# Reading a minibinder interface, substitution by substitution

The target is a 4Fe-4S ferredoxin-type domain-containing protein from unclassified Caudoviricetes, possibly one domain of it: MPFIDKPPYGSPCNGCGHCCRAEVCPVGAMLFEQEDNCPALTLMDNKYVCGLVAAPAAFFPHVDPSDAHKVSAAVSYLLGAGLGCDARVRGEVILNREAIDKRMGEAYSDLATKAATIILRISIRGR

The starting design is an 84-residue minibinder: VSRMKRIFKKIKKKYGFDELLEKYKNKEYGPHGKNFFNFVEKFDELVEKTEFKPFESLSDEEAIKILSEFYKIMAKILKKIINQ

Modelled complex:
Amino acid sequence: MPFIDKPPYGSPCNGCGHCCRAEVCPVGAMLFEQEDNCPALTLMDNKYVCGLVAAPAAFFPHVDPSDAHKVSAAVSYLLGAGLGCDARVRGEVILNREAIDKRMGEAYSDLATKAATIILRISIRGR
Amino acid sequence: VSRMKRIFKKIKKKYGFDELLEKYKNKEYGPHGKNFFNFVEKFDELVEKTEFKPFESLSDEEAIKILSEFYKIMAKILKKIINQ
Repeated sequence: MPFIDKPPYGSPCNGCGHCCRAEVCPVGAMLFEQEDNCPALTLMDNKYVCGLVAAPAAFFPHVDPSDAHKVSAAVSYLLGAGLGCDARVRGEVILNREAIDKRMGEAYSDLATKAATIILRISIRGR
Repeated sequence: VSRMKRIFKKIKKKYGFDELLEKYKNKEYGPHGKNFFNFVEKFDELVEKTEFKPFESLSDEEAIKILSEFYKIMAKILKKIINQ
């Protein structure tokens, strides 16, 4: 199993898997009813990625295959993809944490809007 | 006040979301909980800001049914976060 150091808080994701091993994110908690050892953590090209994003068909078998990429996108947005690492380790010194958190929160609002739109469109069609 | 705000207010009350929110802010949680909470709390605003015209053609009962399933799931997850 490859060892990849967690990036600094706020830095781009490098596939270390630290956040998924430490605890299951809210999306994973909803799907798996687990709080640790996320079943979706996947090793791909020597990086840890979220299987909900990388292989959505494996985790959403009841979603129409034509919607699989939309579910992948919605999950990616709710995870804060592209906003930088938000995992913390004990004792980590985070310079400018308040500024980083503000940037993440403001950008997250745009991603959350996109995810909400996708979720609603899929939900309406399934009624 | 919009129709959607009234619907969301009713649903949030039905699932005890305001009570869960109060308990959550008295607990120490990391960014995952905060971001997720903001998403759930602001979902009614997000729905209003999106151009989701088909939602406007639903009856109140249909809209409540769809949105209740969303908030039921969110309340379950929030309870798990609070009880960690």

Binder helix 3 lies along the target's helical stretch from Y108 to L120 and reaches target P26, L78 and D86. The following binder loops meet target I124, while helix 5 touches target M30, E33 and R127.

Nothing here is measured in a lab: structures and outcomes alike are computed. Each design is compared with the parent, the best design so far. Residues belong to the binder unless marked as the target's.

## 1. D44N and K65E

Problem: If D44N and K65E were made, would predicted binding suffer?

Solution: Yes, it would, and the starting design remains the parent. Neither D44 in helix 3 nor K65 in helix 5 steadily touches the target, yet the variant has no reliable docked position. The contacts do not explain why.

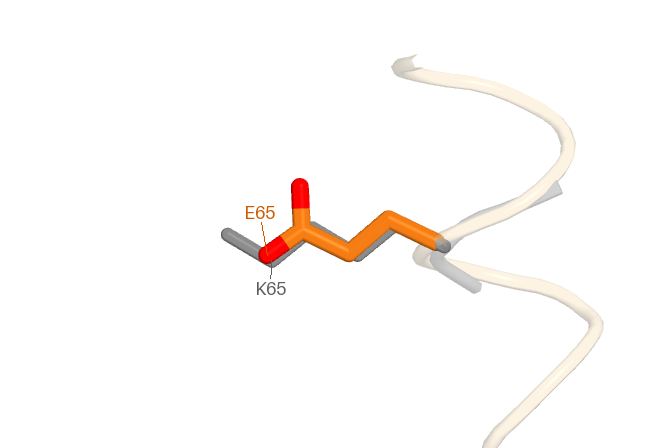
K65E on the parent's pose, with the old side chain gray, the new one orange and no target residue (otherwise blue) near enough to draw. The close-ups each come from a single predicted structure, whose polar contacts are dashed; the discussion ignores those that don't recur across predictions.

## 2. H32R and N35R

Problem: Is predicted binding worse or better with H32R and N35R?

Solution: Better, so both carry forward. In helix 3, H32 rested against target D86 and N35 against target Y108. Now R32 touches target C19 and hydrogen-bonds to the target's E23 backbone. R35 keeps its neighbor, forms a salt bridge with target D86 and hydrogen-bonds to the target's L79 backbone. Long, positive donors plausibly suit this patch of carboxylate and backbone oxygens.

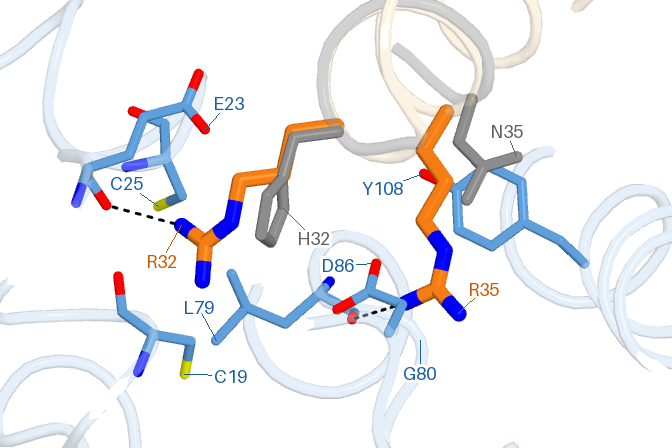
H32R and N35R near target C19, E23, L79, D86 and Y108.

## 3. R32H and N38I

Problem: A colleague expects R32H with N38I to bind more poorly than the parent. Do the predictions agree?

Solution: No, they indicate stronger binding, and this becomes the parent. H32 keeps the bond to the target's E23 backbone and shifts from target C19 toward C25. In the same helix, I38 adds target G105 to the Y108 contact that N38 made, while R35 gains backbone bonds to target G80 and G84. A greasy side chain may suit that tyrosine, though neither substitution is tested alone.

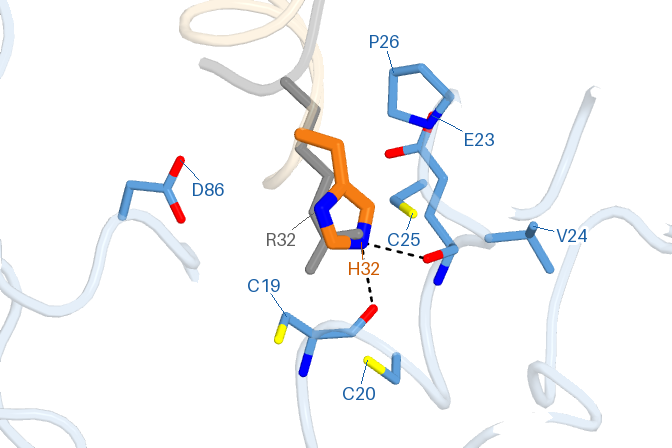
R32H beside target C19, E23, C25 and D86.

## 4. F39P and L58N

Problem: Would predicted binding suffer if F39P and L58N were made?

Solution: Yes, severely, so the parent stays. F39 had filled a hydrophobic patch including target L78, A112, A116 and I119, and loop residue L58 had leaned on target I124 and R127. The variant cannot be placed with confidence. Proline removes the ring and probably distorts helix 3, while asparagine gives up a greasy contact.

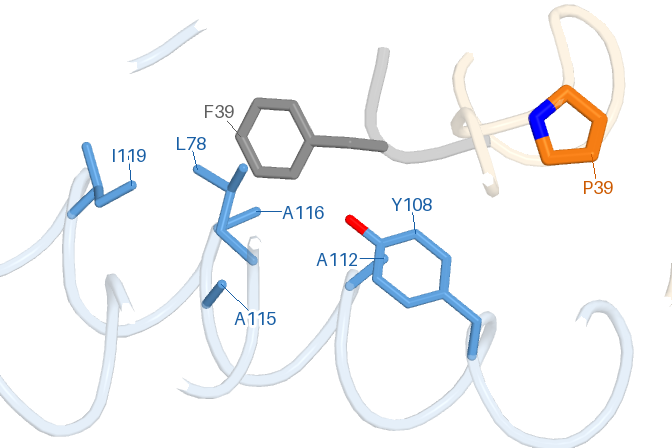
F39P on the parent's pose, facing target L78, Y108, A112, A116 and I119.

## 5. L58D

Problem: Is predicted binding worse or better with L58D?

Solution: Worse, and it is dropped. D58 gains a salt bridge with target R121 but abandons leucine's contacts with target I124 and R127. Nearby F55 also loses target I124. This lone substitution suggests that a charge pair here cannot repay the lost hydrophobic packing.

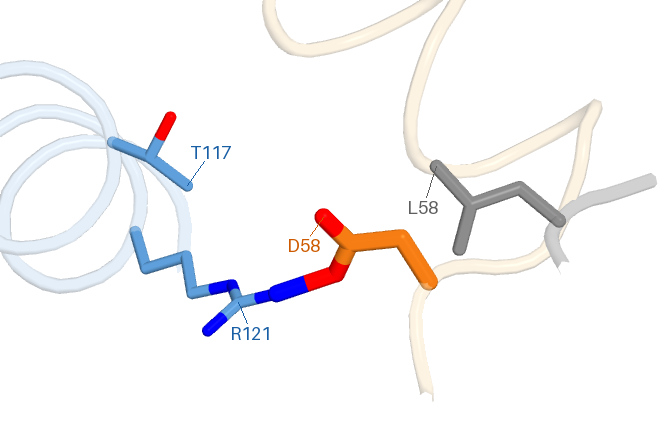
L58D near target T117 and R121, with the parent laid onto the new pose.

## 6. R35A and I38R

Problem: My colleague thinks R35A with I38R would weaken predicted binding. Is that so?

Solution: Yes, greatly, and neither is kept. No dependable pose emerges. Alanine cannot supply R35's backbone hydrogen bonds or its salt bridge to target D86, and arginine puts bulk and charge where I38 met target G105 and Y108. Either could be responsible.

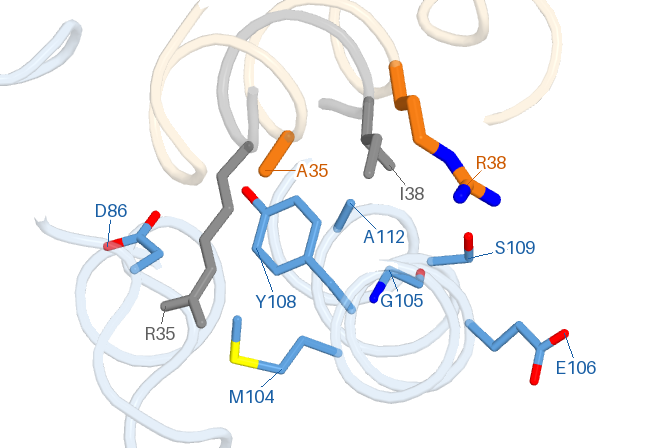
R35A and I38R on the parent's pose, near target D86, G105 and Y108.

## 7. E28K, H32R, E41L and P54E

Problem: If E28K, H32R, E41L and P54E were made, would predicted binding suffer?

Solution: No, it would improve, and all are carried forward. R32 retains the bond to the target's E23 backbone and adds a salt bridge with target D86. In helix 4, P54 only grazed target I124, whereas E54 lies against it and pairs with target R121. Loop residue 28 loses its salt bridges to target R88 and R97, and position 41 stays out of contact. The new charge pairs may outweigh the lost ones, but the credit cannot be divided.

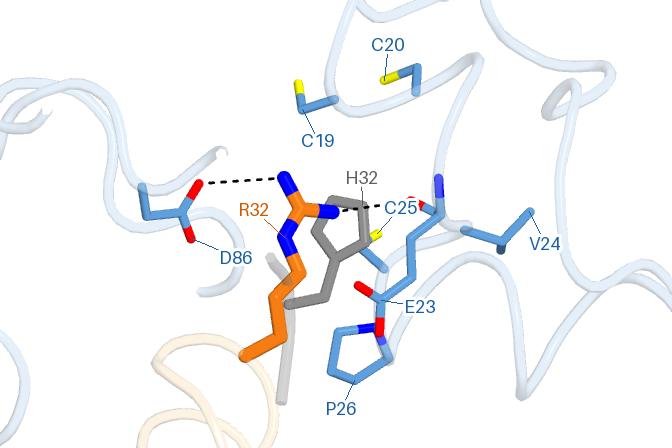
H32R among target C19, E23, C25 and D86.

## 8. R32N and F39L

Problem: Is predicted binding worse or better with R32N and F39L?

Solution: Much worse, so the parent stands. N32 hydrogen-bonds to target E23 and V24 but loses target D86. L39 still reaches target L78 but no longer A116 or I119. Since an uncharged histidine served at 32 in an earlier parent, the underfilled patch at 39 is the likelier cause.

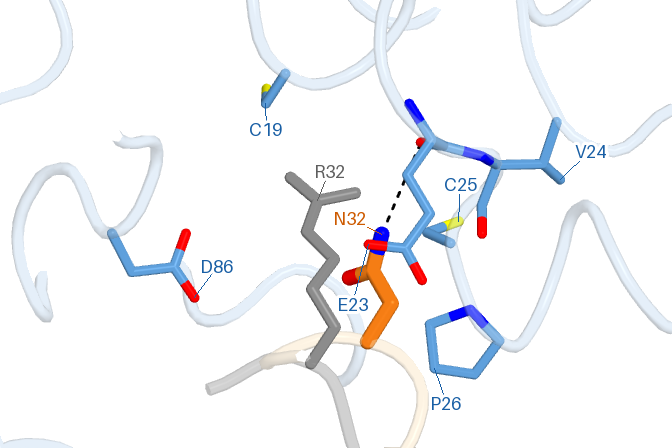
R32N beside target E23, V24, C25 and D86.

## 9. F55L and I66E

Problem: Is my colleague justified in expecting poorer binding from F55L with I66E?

Solution: Yes, the prediction agrees, and both are discarded. In helix 4, L55 loses the phenylalanine's contact with target I124 and merely brushes target R127. In helix 5, I66 touched target S123, I124 and R127, but E66 keeps only the arginine, without a salt bridge. Uncovering target I124 probably costs hydrophobic burial.

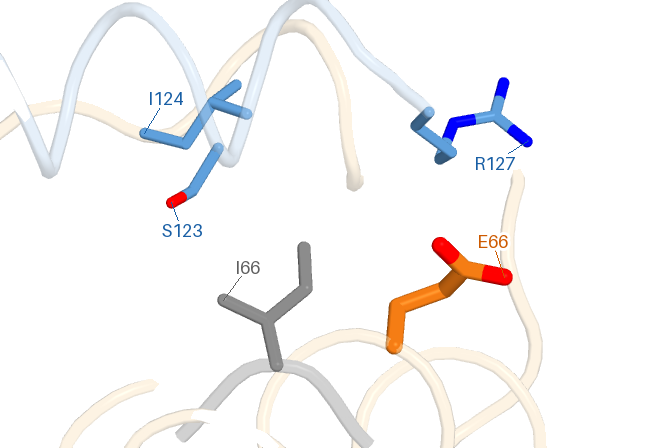
I66E next to target S123, I124 and R127.

## 10. K42S and I66F

Problem: Would K42S and I66F make predicted binding suffer?

Solution: Yes, so the parent is retained. K42 in helix 3 lay against target S109 and A112, which the short serine no longer holds. F66 keeps target S123 and I124 and trades target R127 for L120. Lost reach at 42 or extra bulk at 66 could explain the decline.

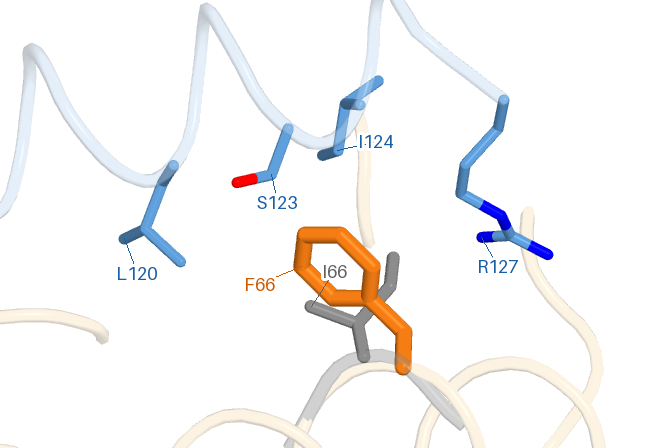
I66F near target L120, S123, I124 and R127, with the parent laid onto the new pose.

## 11. K34L and F43S

Problem: Is predicted binding worse or better with K34L and F43S?

Solution: Far worse, and neither survives. K34 only skimmed target D101, so leucine gives up little there. F43, however, covered target A116 and L120, while S43 hardly reaches even the alanine. L46 also loses target L120. A hole in the hydrophobic center of helix 3's binding face is the likely explanation.

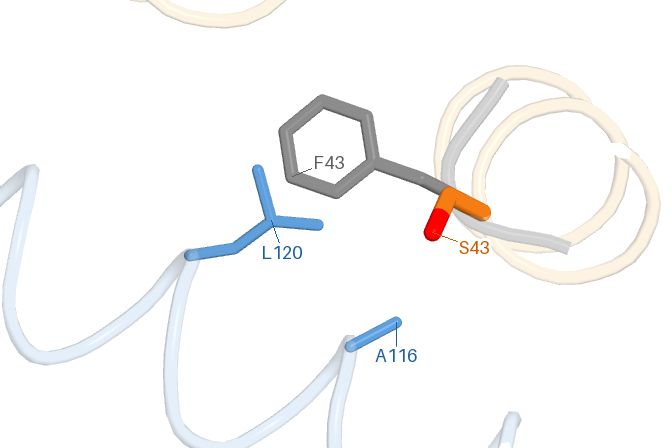
F43S opposite target A116 and L120.

## 12. I38V and L58N

Problem: My colleague suspects that I38V with L58N binds less well than the parent. What is predicted?

Solution: Weaker binding, as suspected, so the parent stays. The smaller V38 keeps target Y108 but loses S109. N58 lets go of target I124 and R127, echoing aspartate at this position. A small polar residue seems a poor replacement for this leucine, although valine may contribute.

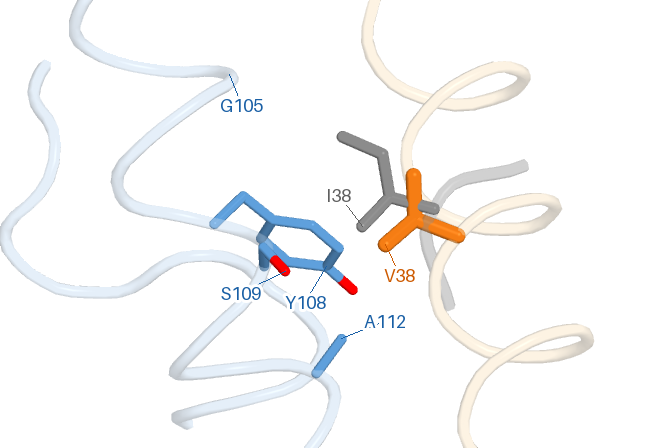
I38V near target G105, Y108, S109 and A112.

## 13. R35P, F36N, F43E and S57P

Problem: If R35P, F36N, F43E and S57P were made, would predicted binding suffer?

Solution: Yes, heavily, and all are dropped. No trustworthy complex forms. The substitutions remove R35's bridge to target D86, F36's ring on target P26 and F43's cover over target L120. Proline may also disturb helix 3, and S57's backbone bond to target R127 in helix 4. No single cause can be picked out.

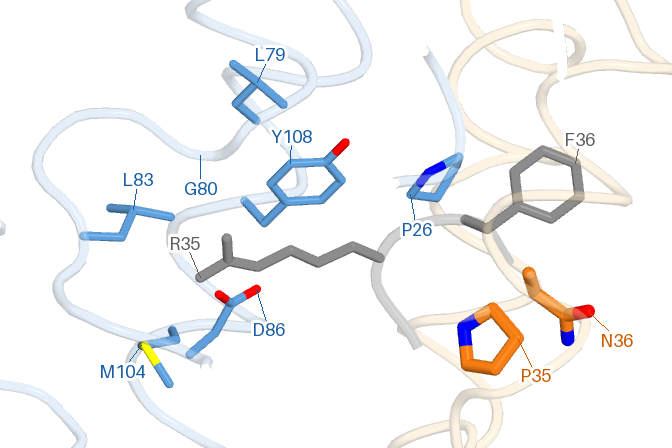
R35P and F36N on the parent's pose, near target P26, L79, D86 and Y108.

## 14. P31W, F36M, L58Y and L67G

Problem: Is predicted binding worse or better with P31W, F36M, L58Y and L67G?

Solution: Worse, leaving the parent in place. W31 trades target Y9 for M104 and G105, M36 adds target L78 to P26, and Y58 swaps packing on target I124 for a bond to its backbone. G67 loses a faint touch on target L120 and may loosen helix 5. Meanwhile R32, R35 and I38 all shed packing, so new contacts need not mean a better fit.

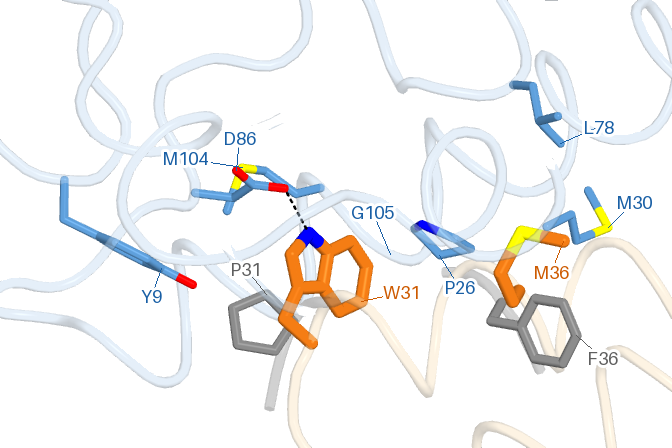
P31W and F36M near target Y9, P26, L78, D86 and M104.

## 15. L46Y and F70T

Problem: Would you side with a colleague who expects L46Y with F70T to bind more poorly?

Solution: Yes, that is the prediction, and neither is kept. In helix 3, Y46 gains a hydrogen bond to target T117 and keeps target L120, but loses leucine's contact with target A116. In helix 5, T70 scarcely reaches target I119 and S123, where F70 sat snugly. The polar gain apparently fails to offset the lost packing.

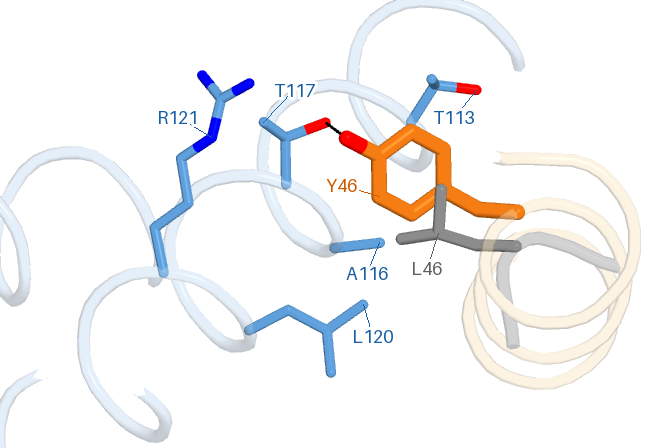
L46Y beside target A116, T117 and L120.

## 16. R32H and I38D

Problem: Would predicted binding suffer with R32H and I38D?

Solution: Yes, and the parent holds. H32 bonds to the target's C19 and E23 backbone but gives up the bridge to target D86. D38 stays against target Y108 and loses S109. Histidine has served in a parent before, so suspicion leans toward the charge beside the tyrosine ring, without proof.

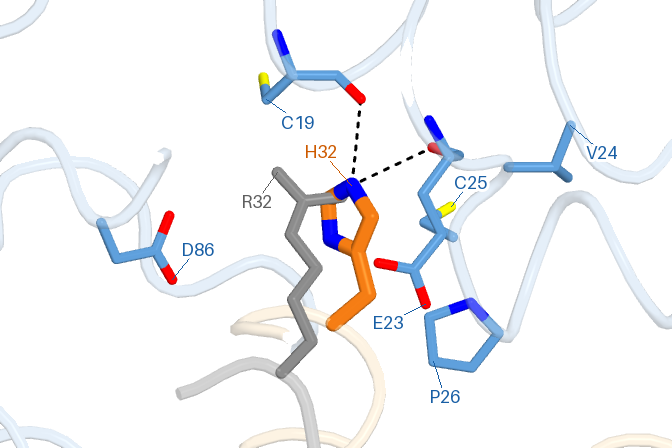
R32H near target C19, E23, C25 and D86.

## 17. F8K

Problem: Is predicted binding worse or better with F8K?

Solution: Better, and it joins the parent. Position 8, in helix 1, has no steady target contact before or after. F39 picks up target A115, but it does so in several weaker designs too, so the contacts leave this gain unexplained.

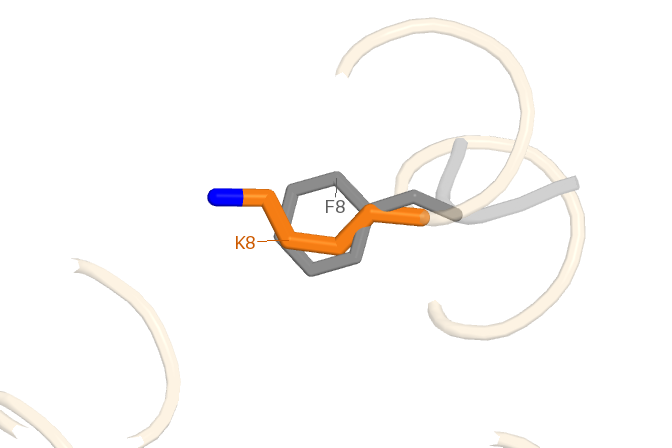
F8K, with no target residue near enough to draw.

## 18. Y24F and N26K

Problem: My colleague believes Y24F with N26K would lower predicted binding. Is that true?

Solution: No, it is comparable, and the parent is kept. Both positions lie in helix 2 and make no lasting target contact in either form. Elsewhere, S57 gains a backbone bond to target R127 and R32 loses its bridge to target D86, hinting that this bridge is not indispensable.

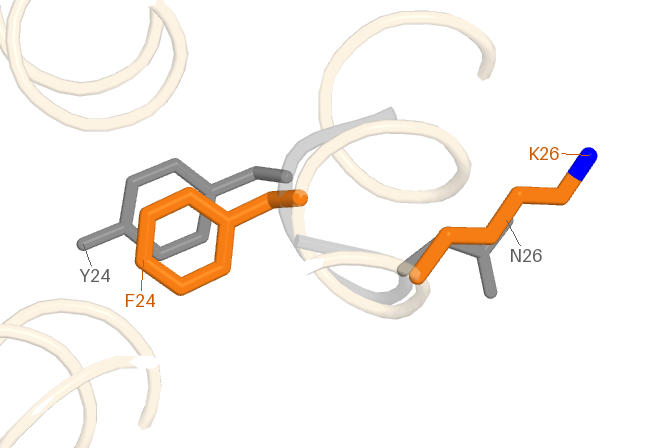
Y24F and N26K, with no target residue close enough to show.

## 19. R32I and E54Y

Problem: If R32I and E54Y were made, would predicted binding suffer?

Solution: Yes, so both are rejected. Isoleucine cannot donate arginine's hydrogen bond to the target's E23 backbone, and only brushes target P26 and D86. Y54 rests on target I124 but forfeits the salt bridge with target R121. Both positions seem to prefer polar partners, though their effects are not separated.

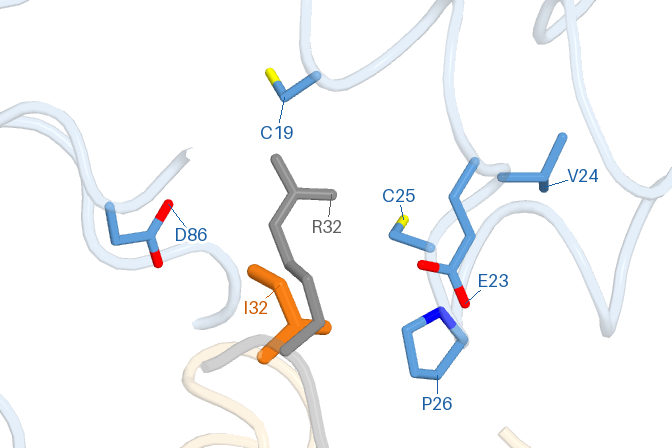
R32I near target C19, E23, P26 and D86.

## What the target wants

The best design is number 17, which carries F8K, E28K, H32R, N35R, N38I, E41L and P54E and is predicted to bind far better than the start: VSRMKRIKKKIKKKYGFDELLEKYKNKKYGPRGKRFFIFVLKFDELVEKTEFKEFESLSDEEAIKILSEFYKIMAKILKKIINQ

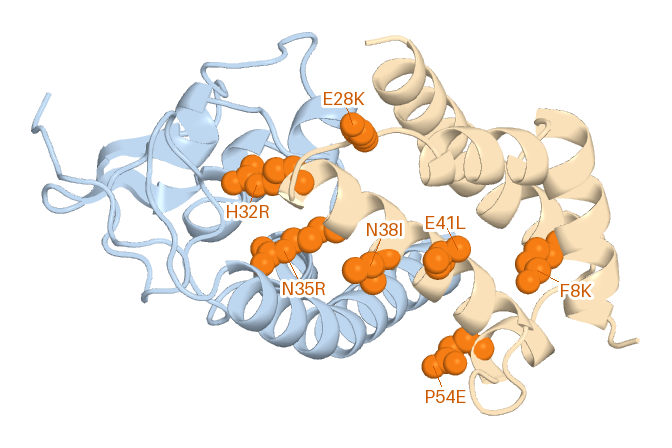
The whole final complex, target pale blue and binder pale orange, with side chains that differ from the start as orange spheres.

The predictions favor a continuous hydrophobic face along the target's A112 to I124 helix. Its center is F39 and F43, supported by L46 and F70, with F55, L58 and I66 covering target I124. Isoleucine at 38 suits target Y108.

Around that face, they favor polar side chains with specific partners: arginine at 35 for target D86 and the L79 backbone, arginine or histidine at 32 for the target's E23 backbone, and glutamate at 54 for target R121. Most of these preferences are inferred from combined substitutions, with position 58 the only contact site tested alone.

The predictions argue against shrinking the central aromatics, adding proline within helix 3, placing charge at 38, or trading hydrophobic packing for a stray salt bridge or hydrogen bond. Positions away from the target can shift predicted binding either way, so they need checking too.